Interviewer: What surface of the target does the binder cover?

Designer: The target is a transcriptional regulator from Alphaproteobacteria, possibly just one domain of it. The binder, a nanobody, covers one face of a helix, a nearby strand and the loop that follows it. All structures and binding effects discussed here are computed predictions, not measurements.

Interviewer: The target sequence is: MRTTLSSLALLAGLLASAGLAHSARAAELVMLEQQGCEWCAMWHEQIGPIYPKTEEGRRAPLRQVDIHAPMPDDLSEIRSDHFTPTFVLVEDGVEIGRIRGYPGEDFFWGCWAGFWRIWTRPRRSEAPWRCRMRPHDS

The starting nanobody is: QVQLVESGGGLVQPGGSLRLSCAASRSISSMILVGWYRQAPGKERESVASHILGDGIKYADSVKGRFTISRDNAKNTVYLQMNSLKPEDTAVYYCTTLDYDEGEFSWGQGTQVTVSS

Computed backbone of the complex, before any changes:
């Protein structure tokens, strides 16, 4: 009678799968972009090659979305933005923050540091946190 | 909204030094980022030095070993010490901050640095 080993393996597998699935599924960085976007091209040149190797990139893998295409069904609750690039941090289908624009590497990483704070501080508001450049002429 | 005022720019000969100051109208101790960007005529803005809270200090390769960013939280002031200046350092230098509560990246009006004989 060989029946006891299967139950232990199933329990261990379920616990591991549940933890990994939840973490891996939890967040994405949705990049709203379009053809001919020079700032998008700069991001892909400067950040793109290293992003998957960073803690940020592992926590929220990049997902590219063309602003001229229909929004994927699982992102239907995310407000589109015609300003490109715009990076939307999505967790469990819900936008929790966004980075509007890409003036350079330090802006992007500074905004990402703001995303880390969202996860470490209880939020008083359900409104998404927004990271942007000052909207008027500099 | 934070106001940033840069000072300390000027005309200096190659090999010289300048110290830039940036006075902030609000506390900088909790800013996610303080930094310095520069823009030369006809060129894109480029990051020179930055300090991201909890992540450390980063310099552009072209200024490493010559420039040093620092801050004095008690005075709400960010500094850029620039040594061994070169003509290619000629630009308008902007102090920058990123405030978490506003989510706003800000810069001042800049201070001109000209390195010429």
């Amino acid at each position: 009678m060989r029946t006891t080993l299967s139950s232990l393996a199933l329990l261990a597998g379920l616990l591991a799968s549940a933890g990994l699935a939840h973490s891996a599924r939890a967040a994405e960085l949705v990049m709203l972009e379009q053809q001919g976007c020079e700032w998008c091209a700069m991001w892909h040149e400067q950040i793109g090659p290293i992003y998957p190797k960073t803690e940020e990139g592992r926590r929220a893998p990049l997902r590219q979305v063309d602003i001229h295409a229909p929004m994927p069904d699982d992102l239907s609750e995310i407000r589109s933005d015609h300003f490109t690039p715009t990076f939307v941090l999505v967790e469990d289908g819900v936008e929790i923050g966004r980075i509007r624009g890409y003036p350079g590497e330090d802006f992007f990483w500074g905004c990402w540091a703001g995303f880390w704070r969202i996860w470490t501080r209880p939020r008083r508001s359900e409104a998404p946190w927004r990271c942007r450049m000052r909207p008027h002429d500099s | 909204q934070v106001q940033l005022v840069e000072s300390g720019g000027g005309l200096v000969q190659p090999g010289g030094s300048l110290r830039l100051s940036c006075a902030a109208s609000r506390s900088i101790s909790s800013m996610i980022l303080v930094g310095w960007y520069r823009q030369a005529p006809g060129k894109e803005r480029e990051s020179v030095a930055s300090h991201i809270l909890g992540d450390g200090i980063k310099y552009a390769d072209s200024v490493k070993g010559r420039f040093t960013i620092s801050r004095d939280n008690a005075k709400n002031t960010v500094y850029l010490q620039m040594n061994s200046l070169k003509p290619e350092d000629t630009a308008v230098y902007y102090c920058t901050t990123l405030d978490y509560d506003e989510g706003e990246f800000s810069w001042g009006q800049g201070t001109q640095v000209t390195v010429s004989s």

Numbering runs sequentially along each chain, without an antibody scheme. What does the first trial, I52N, do?

Designer: I52, in the binder's CDR2, rests against the target's W109. Asparagine is expected to hurt badly, and no reliable bound structure emerges. A polar amide is probably a poor substitute for a hydrocarbon side chain against that tryptophan ring.

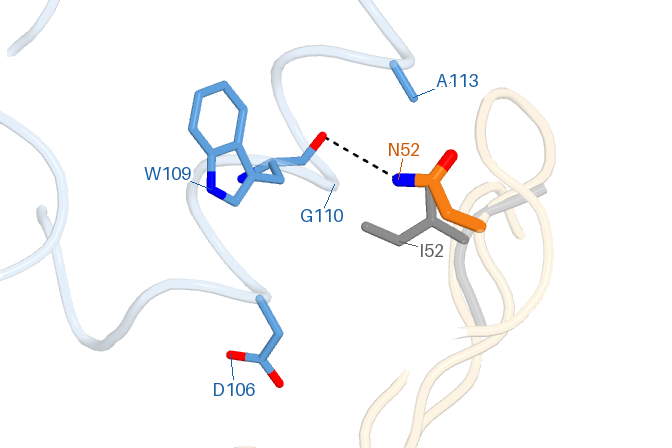
The I52N mutation near target D106, W109, G110 and A113, with the old side chain gray, the new one orange and target residues blue. These views use one predicted model apiece and draw its polar contacts as dashes; the description keeps to bonds found in a majority of the models.

Interviewer: What about Y100W, in CDR3?

Designer: The tyrosine lies against target G114, R117, R121 and W129, and hydrogen-bonds to W129 through the backbone. The mutation is a predicted loss. Tryptophan keeps most of this and trades R121 for I118 and R123, while the binder's I32 loses touch with R117. The larger ring may disturb its neighbours.

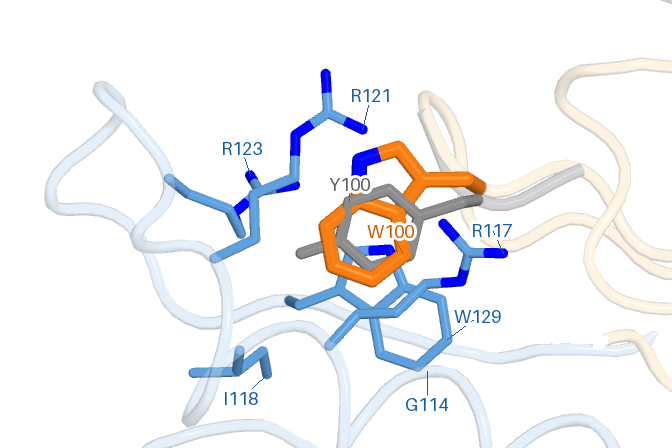
Y100W with target G114, R117, I118, R121, R123 and W129.

Interviewer: And S50A/I52P together?

Designer: Both are in CDR2, where S50 has no consistent partner and I52 touches target W109. The predicted loss is large, with no dependable placement of the binder. Proline could spoil that contact or distort the backbone, but this trial cannot separate the two mutations.

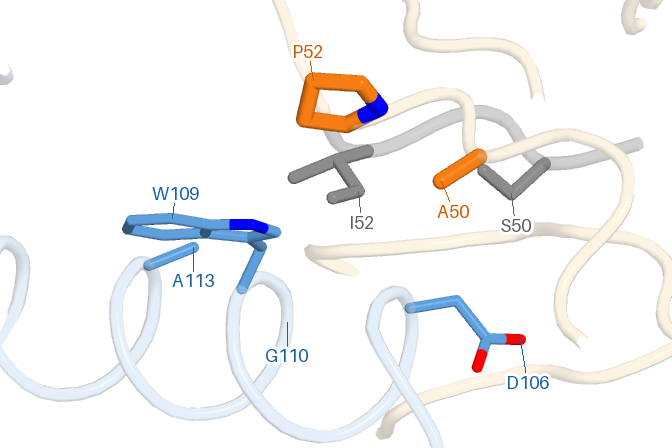
S50A/I52P with target D106, W109, G110 and A113.

Interviewer: How does G56P fare?

Designer: G56 is also in CDR2 and makes no lasting contact with the target. Proline is expected to help, so G56P enters the working design. It makes no lasting contact either, leaving the gain unexplained by the interface. It might stiffen the loop in a useful shape.

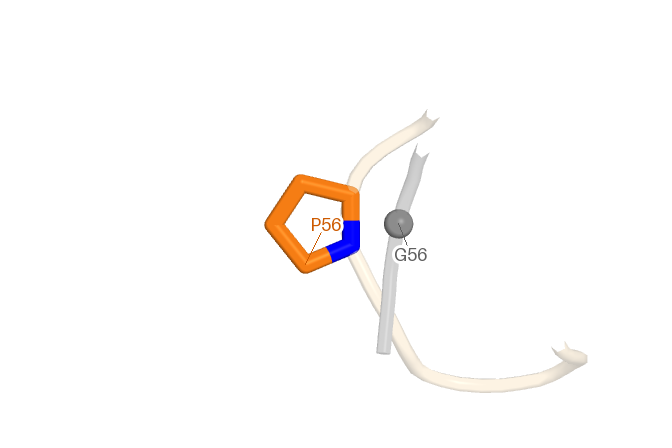
G56P, with no target residue near enough to be drawn.

Interviewer: What happens with L98H?

Designer: This CDR3 leucine nestles against target G110, C111 and C131, where helix and strand meet. Histidine brings a large predicted loss, and the complex can no longer be modelled with confidence. That largely nonpolar patch probably offers little to the ring's polar nitrogens.

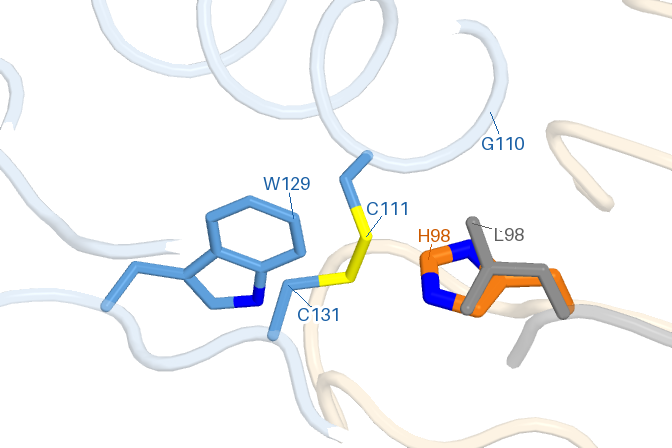
L98H with target G110, C111, W129 and C131.

Interviewer: And G103K?

Designer: G103, in CDR3, forms a backbone-to-backbone hydrogen bond with target R132. Lysine is expected to hurt severely, leaving no trustworthy bound arrangement. The loop may need a backbone shape that glycine adopts easily, or there may be little room for a side chain beside the strand.

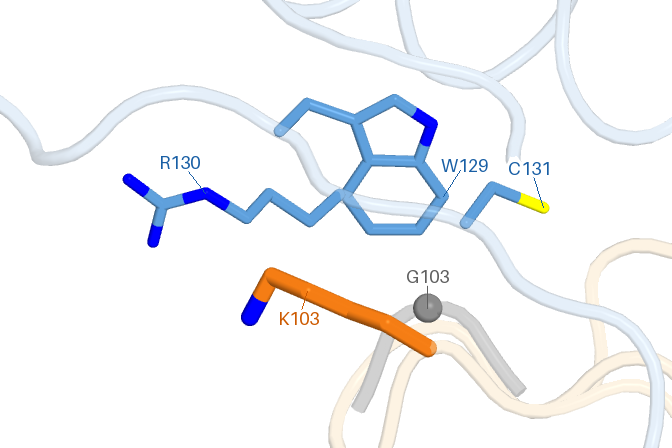
G103K with target W129, R130 and C131.

Interviewer: What comes of L33R/Y100V?

Designer: L33, in CDR1, leans on target D106. In the working design, Y100 touches target G114, R117 and W129, and retains its backbone bond. The pair gives a large predicted loss and no convincing complex. Arginine might seem suited to an aspartate, but it could crowd the site, and valine lacks the ring's reach. Either or both could be responsible.

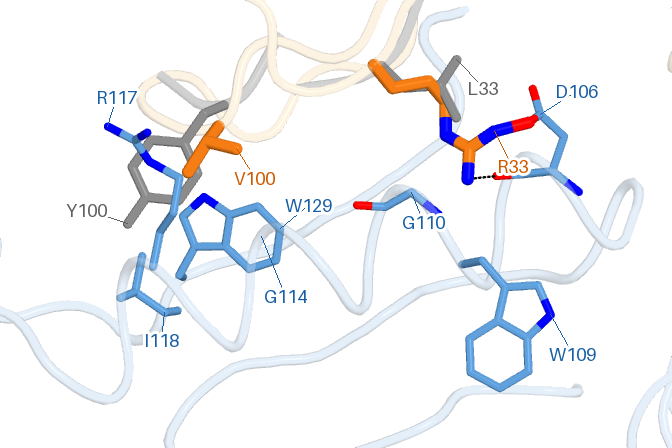
L33R/Y100V with target D106, W109, G110, G114, R117, I118 and W129.

Interviewer: And L33I/G103K?

Designer: These alter the leucine against target D106 and the glycine bonded to target R132. Again the predicted loss is large and the binder's position is uncertain. G103K does that on its own, so we learn little about L33I.

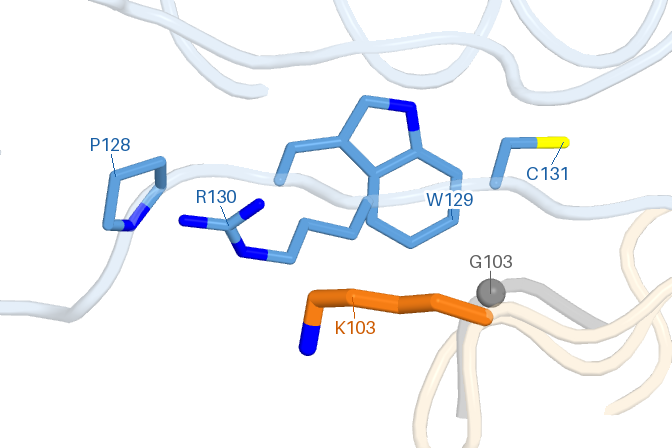
G103K from the L33I/G103K trial, with target P128, W129, R130 and C131.

Interviewer: What does L53E do?

Designer: L53, in CDR2, only grazes target R117. Glutamate gives a predicted gain and joins G56P in the working design. It forms a salt bridge with R117, which likely explains the gain: a marginal nonpolar contact becomes a pairing of opposite charges.

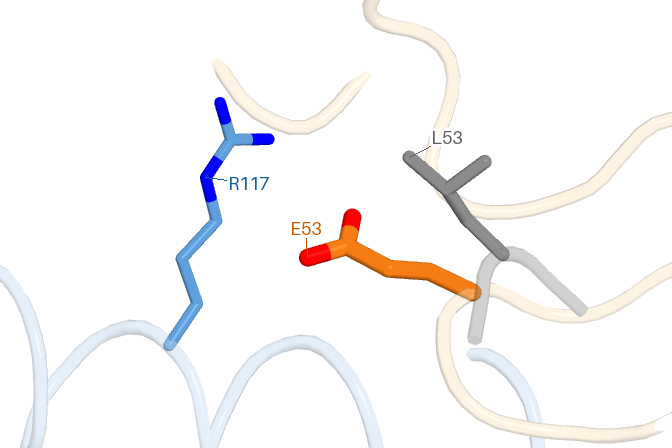
L53E with target R117.

Interviewer: What about G103N?

Designer: This again replaces the glycine whose backbone pairs with target R132. It is expected to hurt greatly, and no reliable complex is found. Asparagine is shorter than lysine, uncharged, and tolerant of unusual backbone angles. Its similar result suggests that the position favors having no side chain at all.

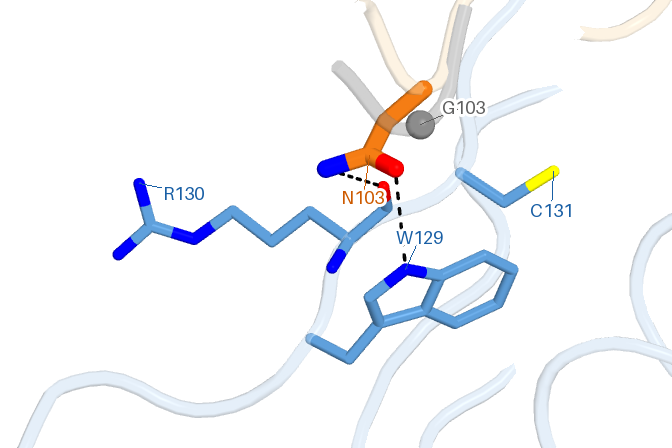
G103N with target W129, R130 and C131.

Interviewer: And the binder's S106V?

Designer: In the working design, this CDR3 serine just brushes target R134. Predicted binding is about the same, so the serine stays. Valine sits against R134 and the binder's E104 gains a salt bridge to it, but the binder's W107 loses its backbone hydrogen bond there. These changes may cancel out.

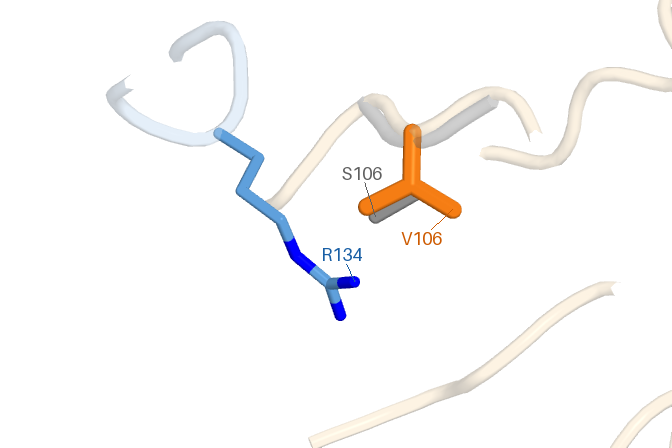
S106V with target R134.

Interviewer: How about S50R/E102Q?

Designer: By now S50 hydrogen-bonds to target D106, while E102, in CDR3, has a backbone hydrogen bond with target R132. Together the mutations are expected to help, and both are carried forward. R50 lies against D106 and forms a salt bridge with it, while Q102 keeps the backbone bond. The new charge pair is a plausible cause, but neither mutation is tried alone, so the credit belongs to the pair.

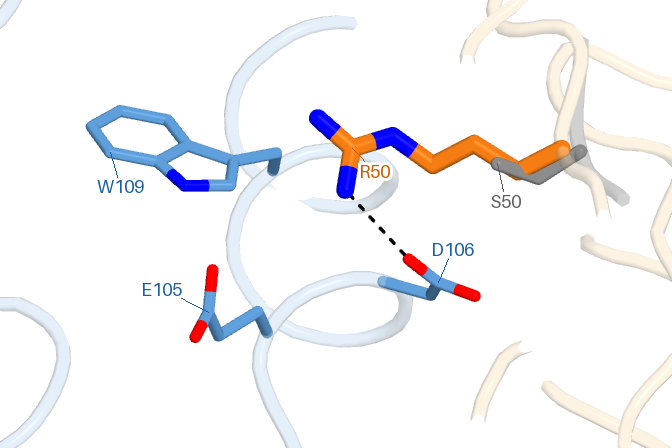
S50R from the S50R/E102Q trial, with target E105, D106 and W109.

Interviewer: What does the binder's F105Y change?

Designer: This CDR3 phenylalanine meets the target's F107, and its backbone pairs with those of target R132 and R134. The prediction is essentially unchanged, and phenylalanine remains. Tyrosine preserves these contacts and also reaches target P103 and M133, but the binder's Q102 loses its bond to R132. Either ring seems to fit, with no net benefit from the hydroxyl.

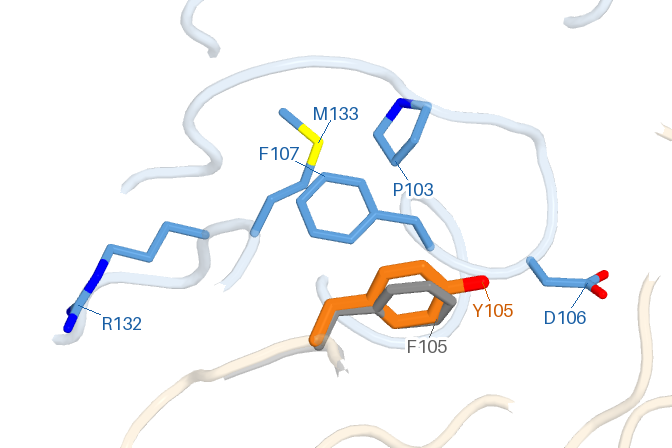
F105Y with target P103, D106, F107, R132 and M133.

Interviewer: And Y100F?

Designer: The tyrosine still touches target G114, R117 and W129, with its backbone bond to W129. Removing the hydroxyl makes no appreciable predicted difference, and the working design keeps tyrosine. Phenylalanine holds those contacts and adds I118 and R123, so the hydroxyl looks dispensable. Tryptophan reaches the same residues yet fares worse, which suggests that ring size and fit matter more than extra neighbours.

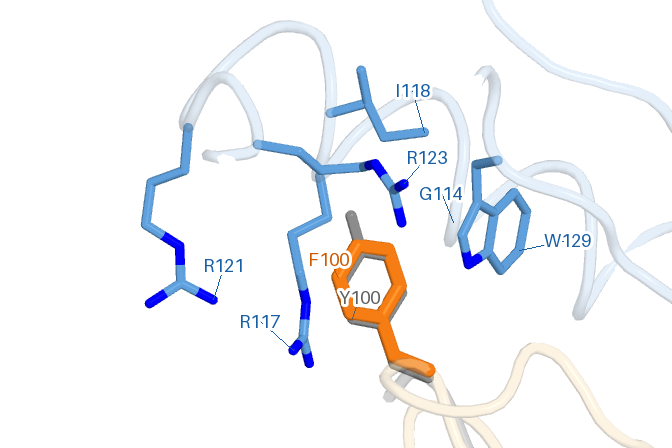
Y100F with target G114, R117, I118, R121, R123 and W129.

Interviewer: What about I52M/E53W?

Designer: I52 now rests on target W109 and G110, and E53 has its salt bridge to target R117. The result is a large predicted loss. Methionine keeps W109 but loses G110, tryptophan lies against R117 without the charge pairing, and the binder's W107 picks up target H136. Losing the salt bridge probably contributes, though the methionine may cost something too.

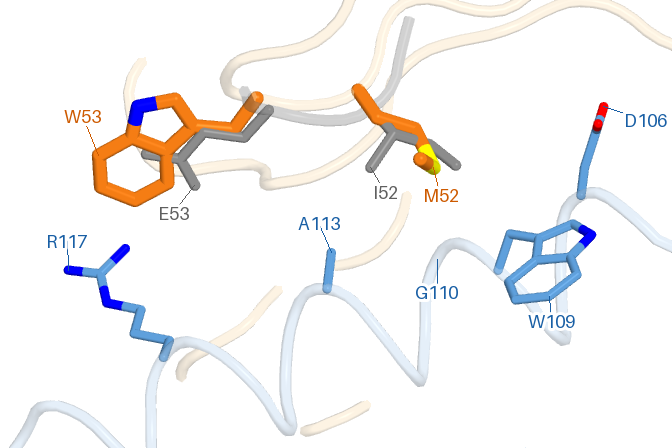
I52M/E53W with target D106, W109, G110, A113 and R117.

Interviewer: And I32A?

Designer: This CDR1 isoleucine makes only light contact with target G110, A113, G114, R117 and W129. Even so, alanine is expected to hurt a great deal. It merely skims G110, and the binder's Y100 no longer packs against W129. The isoleucine probably fills space over the helix and supports the tyrosine, doing more than its faint contacts suggest.

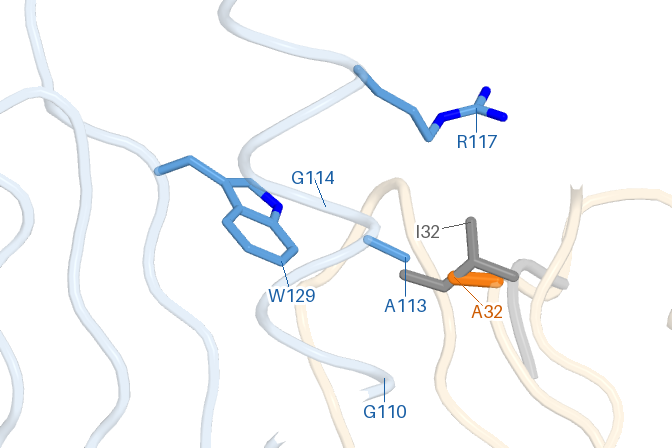
I32A with target G110, A113, G114, R117 and W129.

Interviewer: Which design comes out best overall?

Designer: The one carrying S50R/L53E/G56P/E102Q. It shows a large predicted gain over the start, and its interface is modelled with confidence.

Its sequence is: QVQLVESGGGLVQPGGSLRLSCAASRSISSMILVGWYRQAPGKERESVARHIEGDPIKYADSVKGRFTISRDNAKNTVYLQMNSLKPEDTAVYYCTTLDYDQGEFSWGQGTQVTVSS

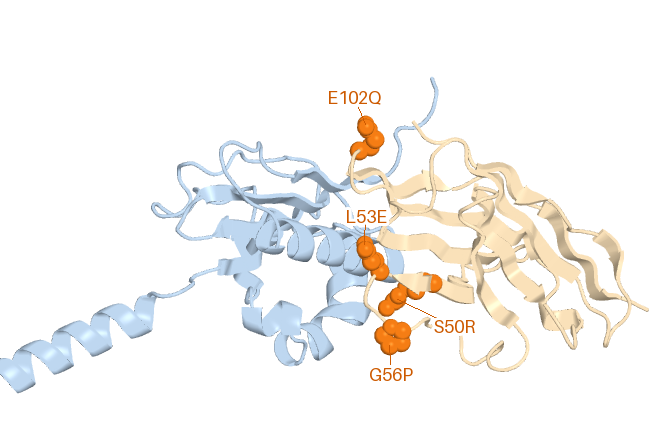
The whole final complex, with the target pale blue, the binder pale orange and side chains that differ from the start as orange spheres.

Interviewer: So what does this target want from a binder?

Designer: The predictions favor nonpolar side chains over the helix, with matching charges on either side. On the binder, that means I52 against target W109 and G110, L98 against target G110, C111 and C131, and the bulk of I32 near a tyrosine or phenylalanine at 100. Binder E53 pairs with target R117, and binder R50 with target D106, although R50's benefit is seen only alongside Q102. Proline is favored at binder position 56, away from the interface.

Along the target's strand and loop, they favor keeping the backbone bonds to R132 and R134, with glycine at binder position 103 and phenylalanine or tyrosine at 105. They argue against polar replacements at binder positions 52 and 98, shrinking 32 to alanine, enlarging 100 to tryptophan, or adding a side chain at 103. Touching more target residues does not by itself bring a predicted gain.